Side-chain changes in a minibinder against ribosomal protein L7ae

The target was the 50S ribosomal protein L7ae from a candidate division KSB1 bacterium.

Target sequence: MLPENILPLLGLARRAGKIVIGHDAVRRVVREHGREILLIFAEDVAAAARRRVLYGATDVRQLTAATKQEWGNYWGRPEVGVFAVTDKNFAQGIFDKAGTAQDG

Starting binder sequence: QSEEFREIERLMSKLVEMFQKAGDGDEEGYKQVYQLYKYAKRELKRLAKEMAGDEESREEIREFEEELKALKLFIYYRYYNFIKKKKKKKKQ

Folding the sequences together gives this model.
């Protein structure tokens, strides 16, 4: 299920051109800007794929939510297993907002 | 999609562009972003009244309103951090 509390913030990040989608593109930004980004993984991404994206990264903020298909529908692709928010302010704001996620 | 929704899209994109260009410590830039935010909020309220009988249009307006709410929080967060930083400098 898409994390509804952060979707408007993701919309803003997209308008800003600060969304990077897919394993190869995300691996590049992790190596270049690891402390300034937020990674979002689908719940059903393979553990090996997750480890490859995070290789060499120790301080990267990350969330796990929703399925690859749900993120695919959101971003207009068949499936999305991982994407990144590459602006530090949007990344921090989204991460903080997700940390206040409510128990329902 | 109507021309009013295209105008709102341009306004939202302009807001985000201005917010990104207002760097850390740019108090004047943040004031300008906040003024445009207030204008966008008024325009959305007016459009919501005009579309009162059209639920599809009102749903789309709600999505813009949620994005504006989120942007307001980013503006306050960065401005608050700027004020905190300024107070720390004055105490030193």
């Amino acid at each position: 299920m898409l994390p509804e509390n952060i979707l408007p913030l993701l919309g803003l990040a997209r308008r800003a051109g600060k969304i990077v989608i897919g394993h190869d593109a995300v691996r590049r930004v992790v190596r270049e800007h690891g402390r300034e980004i937020l990674l979002i993984f689908a719940e059903d991404v393979a553990a090996a794929a997750r480890r490859r994206v995070l290789y060499g990264a120790t301080d990267v903020r990350q969330l796990t939510a929703a399925t690859k298909q749900e993120w695919g529908n959101y971003w207009g692709r068949p499936e999305v297993g991982v994407f990144a928010v590459t602006d530090k302010n949007f990344a921090q704001g989204i991460f903080d907002k997700a940390g206040t996620a409510q128990d329902g | 999609q109507s021309e009013e929704f295209r105008e709102i899209e341009r306004l939202m994109s302009k807001l985000v562009e201005m917010f990104q260009k207002a760097g850390d410590g740019d108090e004047e830039g943040y004031k300008q972003v906040y003024q445009l935010y207030k204008y966008a909020k008024r325009e959305l309220k007016r459009l919501a009244k005009e579309m009162a009988g059209d639920e599809e249009s009102r749903e789309e307006i709600r999505e813009f309103e949620e994005e504006l709410k989120a942007l307001k929080l980013f503006i306050y967060y960065r401005y608050y951090n700027f004020i905190k930083k300024k107070k720390k400098k004055k105490k030193q």

All structures and binding effects described here were inferred by computation, and none was observed in an experiment.

(1) Gln20→Met in the binder, when compared with the starting design, produced tighter predicted binding. The glutamine, on helix 1, had rested against the target's Ala16 and Phe90, and methionine kept both partners. Since both are nonpolar, a flexible thioether probably suited them better than a polar amide did. Elsewhere, binder Ser13 gained a hydrogen bond to target Arg15, while binder Phe74 lost touch with target Gly93. This candidate became the incumbent, the best design so far and the basis for further changes.

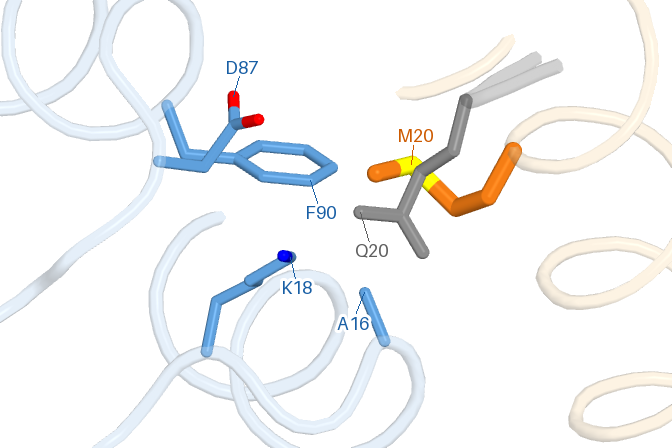
Gln20→Met beside target Ala16, Lys18, Asp87 and Phe90, with the old side chain in gray, the new one in orange and the target's residues in blue. The close-ups each come from a single predicted structure, whose polar contacts are dashed; the text counts only contacts that most of the models share.

(2) For Ser13→Gln/Phe74→Ala, the prediction was a binder likely looser than the incumbent. On helix 3, Phe74 had lain against target Leu9 and Phe90, whereas alanine only grazed Phe90. Binder Gln13 hydrogen-bonded to the backbone of target Arg15. The binder's Phe19 and Met20 gained contacts, and its Met12 and Glu67 lost some. The loss of hydrophobic bulk at position 74 was a plausible cause, although the two changes were not separated. Neither was kept.

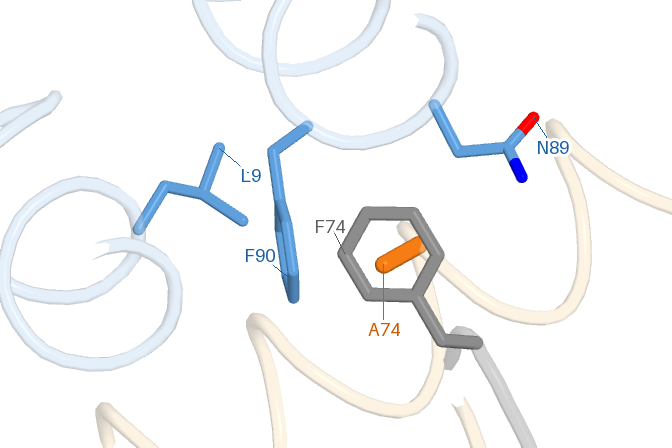
Phe74→Ala, with target Leu9, Asn89 and Phe90.

(3) The predicted binding outlook for Glu67→Leu/Ala70→Gly was strongly negative. In the incumbent's helix 3, Glu67 formed a salt bridge with target Arg15 and lay against target Pro8 and Gly11, while Ala70 met target Leu9. The candidate could not be placed reliably on the target, so its new contacts were unknown. Leucine cannot form a salt bridge, and glycine gives up a methyl group and tends to destabilize helices. Either effect could have mattered, and the incumbent stood.

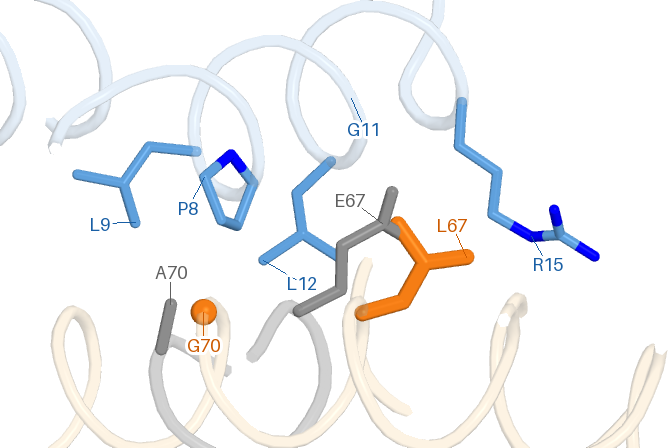
Glu67→Leu/Ala70→Gly, with target Pro8, Leu9, Gly11, Leu12 and Arg15.

(4) The Ser13→Phe/Ala70→Asn candidate's predicted affinity for the target fell sharply, and no dependable model of the complex emerged. A phenylalanine side chain could not have supplied the hydrogen bond from binder Ser13 to target Arg15. Asparagine would have brought a larger, polar group to the spot where binder Ala70 met target Leu9. Either mismatch might have explained the fall, and both changes were dropped.

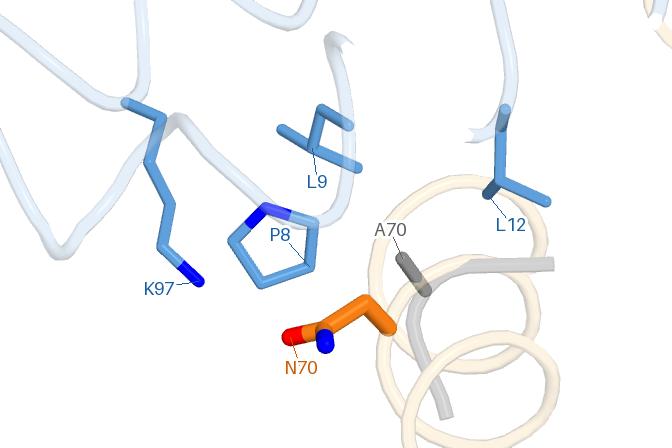
Ala70→Asn, with target Pro8, Leu9, Leu12 and Lys97.

(5) Phe74→Leu/Arg78→Lys in helix 3, when compared with the incumbent, produced tighter predicted binding. Leucine retained the ring's contacts with target Leu9 and Phe90, and lysine settled against target Asn89, which arginine had only brushed. Binder Phe19 gained contact with target Asn89 and Phe90, and binder Met20 with target Lys18, although the hydrogen bond from binder Ser13 disappeared. The smaller side chains may have let helix 1 sit more snugly, but neither could be credited alone. Both were carried forward.

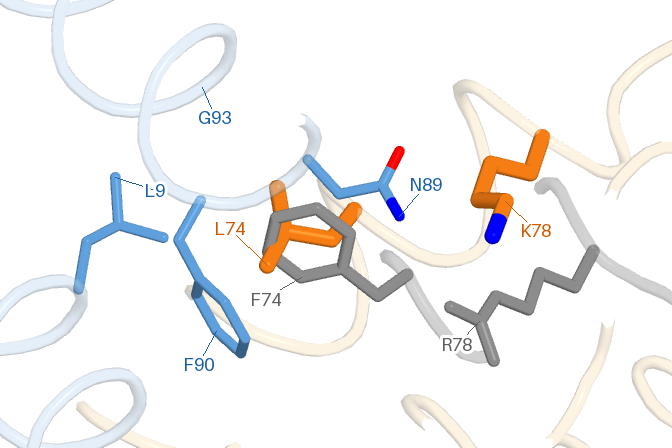
Phe74→Leu/Arg78→Lys, with target Leu9, Asn89, Phe90 and Gly93.

(6) For Glu9→Gln/Phe19→Leu, the computed outcome was a binder likely much looser than the incumbent. Both changes lay on helix 1. The salt bridge from Glu9 to target Arg15 gave way to a glancing contact, and Leu19 found no stable partner where phenylalanine had met target Asn89 and Phe90. Binder Glu67 also parted from target Leu12. A charge pair and an aromatic contact had gone together, so their shares of the loss were unclear. The incumbent was retained.

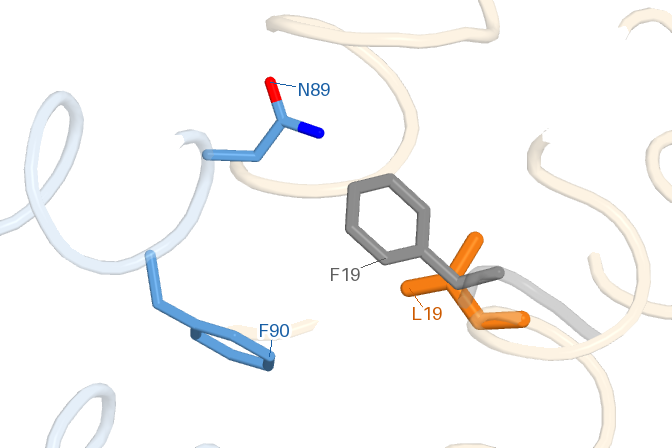
Phe19→Leu, with target Asn89 and Phe90.

(7) The predicted binding outlook for Met20→Leu was neutral. Methionine had reached target Ala16, Lys18, Asp87 and Phe90, while the shorter, branched leucine reached only Ala16 and Lys18. This suggested that a nonpolar side chain near target Ala16 mattered more than methionine's full reach. Met20 stayed in the binder.

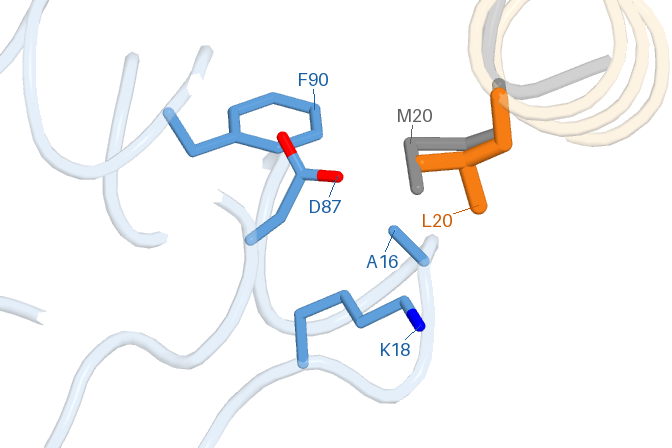
Met20→Leu, with target Ala16, Lys18, Asp87 and Phe90.

(8) The Glu66→Gln/Lys78→Trp candidate's modelled affinity for the target decreased. Both helix 3 positions kept their partners, 66 against target Pro8 and 78 against target Asn89, but binder Phe19 lost its contact with that asparagine. The bulky indole may have disturbed the local fit, or the removal of either charge may have mattered. The contacts did not settle the question, and the changes were discarded.

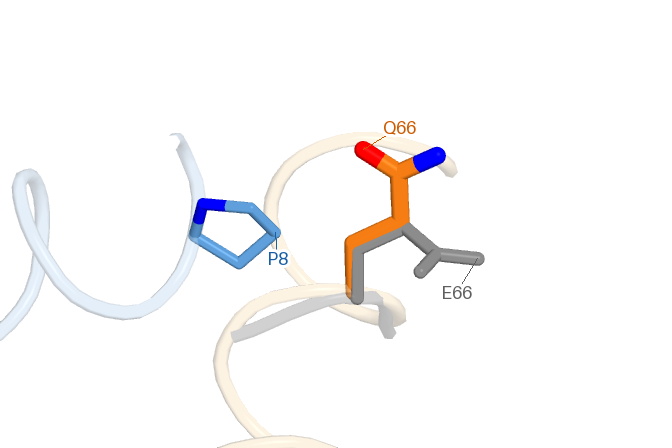
Glu66→Gln, with target Pro8.

(9) Met20→Leu/Leu71→Ile, when compared with the incumbent, produced equivalent predicted binding. Binder Leu20 again touched target Ala16 and Lys18 without reaching Asp87 or Phe90. On helix 3, Ile71 lay against target Leu12 just as leucine had. Both sites appeared to accept an exchange between hydrophobic residues of similar size, but with no advantage the candidate was not adopted.

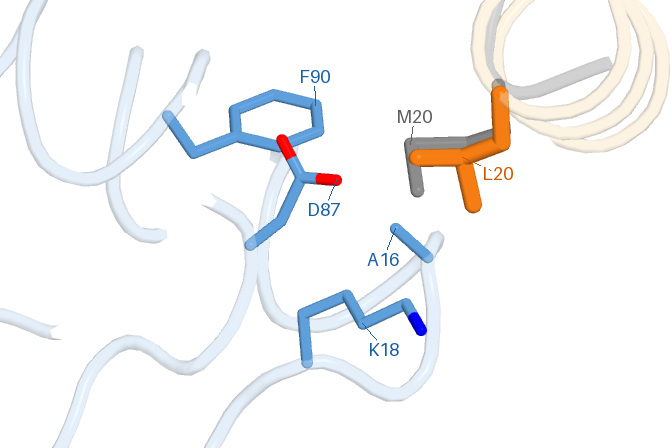
Met20→Leu, shown with the target's Ala16, Lys18, Asp87 and Phe90.

(10) For Leu74→Tyr, the prediction was a binder likely looser than the incumbent. Tyrosine still met target Leu9 and Phe90, but binder Phe19 lost target Asn89 and Phe90, and binder Met20 lost target Lys18. These were the very contacts that had appeared in candidate 5, when an aromatic ring left position 74. A large ring there may therefore have held helix 1 away from the target while preserving its own contacts. Leucine was kept.

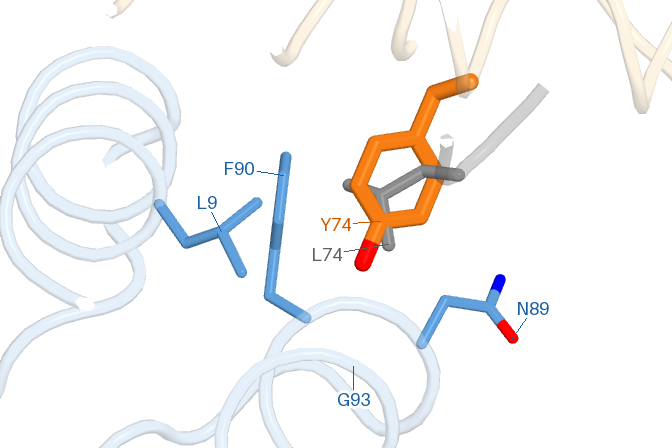
Leu74→Tyr, with target Leu9, Asn89, Phe90 and Gly93.

(11) The computed binding outlook for Val16→Leu was strongly negative. Valine, on helix 1, had fitted against target Arg15 and Ala16. Leucine instead touched target Leu12 and Arg15, and binder Met20 lost its contact with target Asp87. So large a penalty for one extra carbon and a shifted branch point suggested a closely confined site, where shape counted as well as hydrophobicity. Valine remained.

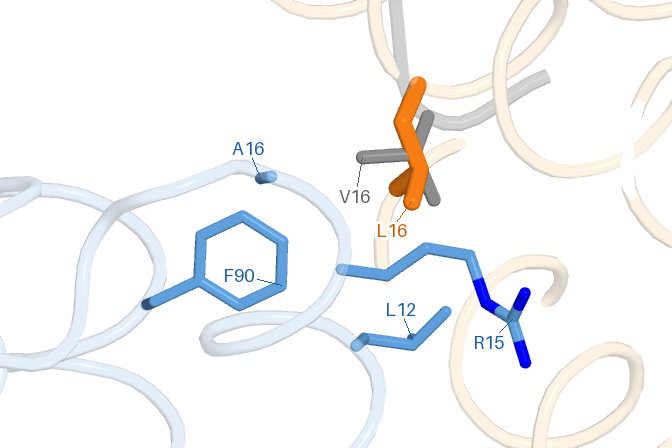
Val16→Leu, with target Leu12, Arg15, Ala16 and Phe90.

(12) The Ser13→Asp/Gly23→Leu candidate's predicted affinity for the target increased. On helix 1, Ser13 had been making only marginal contact with target Arg15, and aspartate formed a salt bridge with it. Gly23 had lacked a stable partner, and leucine reached target Asn89. Binder Lys78 gained a hydrogen bond to that asparagine as binder Phe19 let go of it, and binder Met20 lost target Lys18 and Asp87. The new charge pair, the added packing and leucine's greater preference for helices could each have contributed. Both changes entered the incumbent.

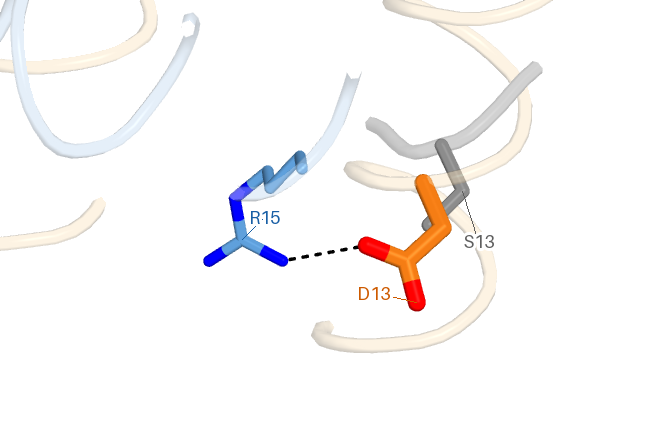
Ser13→Asp, with target Arg15.

(13) Ala40→Val/Lys41→Arg in the binder, when compared with the incumbent, produced equivalent modelled binding. These helix 2 positions had no lasting contact with the target before or after, which probably explained their tolerance of conservative changes. Binder Met20 regained contact with target Asp87 without evident benefit, and the incumbent was unchanged.

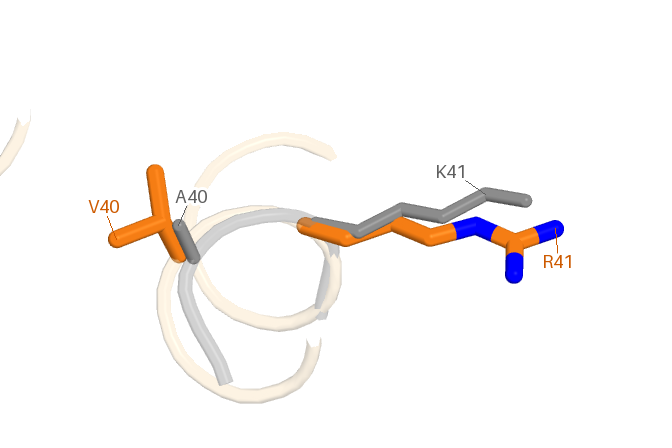
Ala40→Val/Lys41→Arg, with no target residue near enough to be drawn.

(14) For Glu9→Lys/Ala70→Arg, the computed outcome was a binder likely far looser than the incumbent, with no trustworthy bound arrangement. Lysine put a positive charge where Glu9 had paired with target Arg15, presumably turning attraction into repulsion. Arginine put a long, charged chain where Ala70 had fitted against target Pro8 and Leu9. Either might have been enough to disrupt the interface, and neither was kept.

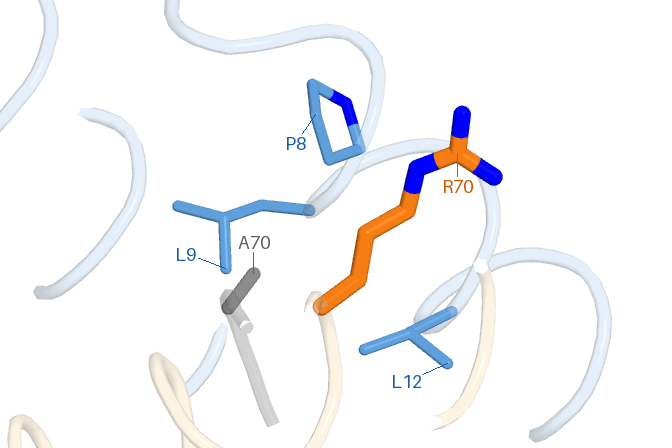
Ala70→Arg, with target Pro8, Leu9 and Leu12.

(15) The predicted binding outlook for Glu9→Gln/Glu66→Arg was neutral. Gln9 replaced the salt bridge to target Arg15 with a hydrogen bond, and binder position 66 stayed against target Pro8 despite its reversed charge. Glu9→Gln had also been part of the large loss in candidate 6. The contrast might have implicated Phe19→Leu in that loss, but the binder had since acquired Asp13, whose own salt bridge may have made the charge at position 9 dispensable. The incumbent stood.

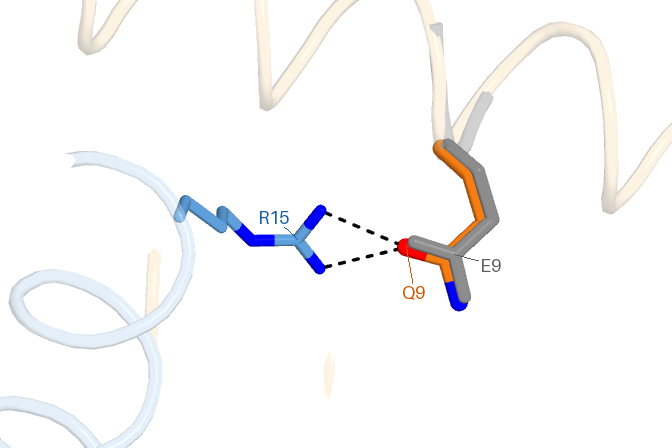
Glu9→Gln, with target Arg15.

(16) The Phe19→Lys/Met20→Tyr candidate's computed affinity for the target decreased greatly, and its position on the target was left uncertain. In the incumbent, both residues had leaned on target Phe90, with the methionine also meeting target Ala16. Lysine would have brought a charge to this nonpolar patch, and tyrosine a rigid ring in place of a pliable chain. Their effects could not be told apart, and both were rejected.

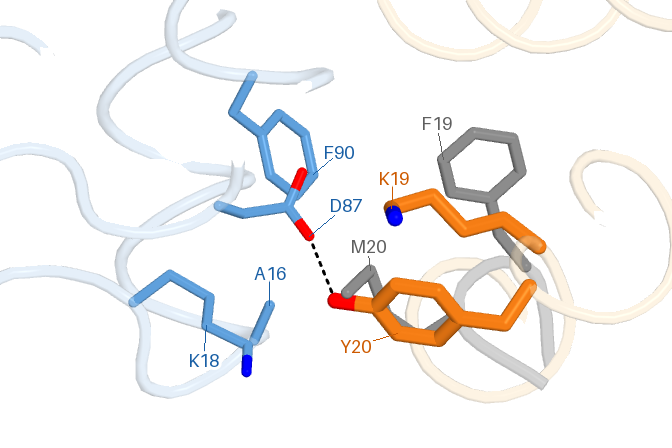
Phe19→Lys/Met20→Tyr, with target Ala16, Lys18, Asp87 and Phe90.

(17) Glu43→Gln in the binder, when compared with the incumbent, produced much the same predicted binding. Neither side chain at this helix 2 position engaged the target steadily, so the charge there seemed to contribute little. The change was not carried forward.

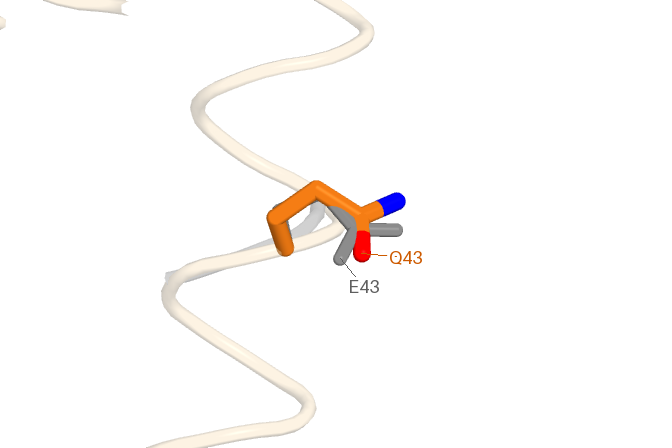
Glu43→Gln, with no target residue close enough to appear.

(18) For Glu9→Met/Leu71→Lys, the prediction was a binder likely much looser than the incumbent, and the complex could not be modelled with confidence. Methionine could not replace the salt bridge from Glu9 to target Arg15. Lysine would have set a charge against target Leu12, where leucine and isoleucine had both been accommodated. Burying that charge was a plausible cost, although it was not tested alone. The incumbent was retained.

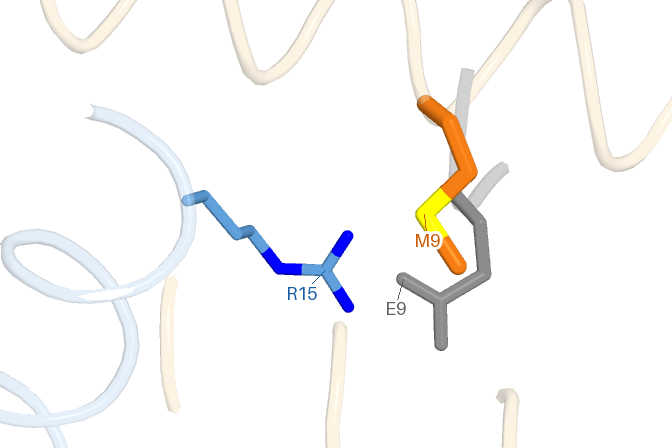
Glu9→Met, with target Arg15.

The best design overall was candidate 12, which carried Ser13→Asp/Gln20→Met/Gly23→Leu/Phe74→Leu/Arg78→Lys relative to the start. It was predicted to bind far better than the starting design, and its interface was modelled with confidence.

Final binder sequence: QSEEFREIERLMDKLVEMFMKALDGDEEGYKQVYQLYKYAKRELKRLAKEMAGDEESREEIREFEEELKALKLLIYYKYYNFIKKKKKKKKQ

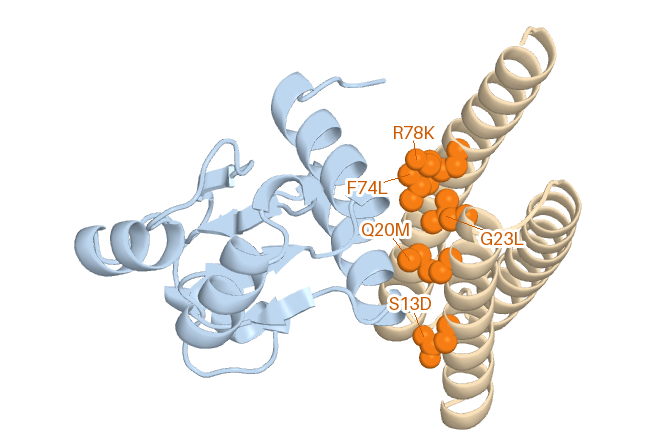
The whole final complex, with the target in pale blue, the binder in pale orange and the side chains that differ from the start as orange spheres.

The predictions favored a binder that used helices 1 and 3 to surround target Arg15 with acidic groups and to cover the neighboring nonpolar surface with closely fitted side chains. Binder Glu9, Asp13 and Glu67 formed salt bridges with the arginine, while binder Met12 and Val16 lay against it. Glutamine was tolerated at position 9 in a candidate that had Asp13, whereas candidates with lysine or methionine at 9, or leucine at 67, fared badly, each alongside a second change.

On the nonpolar surface, the predictions favored a small alanine at binder position 70 against target Pro8 and Leu9, and leucine or isoleucine at 71 against target Leu12. Around target Ala16 and Phe90, they favored a binder with valine at 16, phenylalanine at 19, methionine or leucine at 20, and leucine at 74. Binder Leu23 and Lys78 completed the interface at target Asn89, although each arrived as part of a pair. The changes tried on helix 2 made no appreciable difference.

The clearest thing to avoid was excess bulk, since leucine at binder position 16 and tyrosine at 74 each weakened predicted binding on its own, the former greatly. Paired changes also argued, less directly, against leucine or lysine at 19, tyrosine at 20, lysine at 71, alanine at 74, tryptophan at 78, and glycine, asparagine or arginine at 70.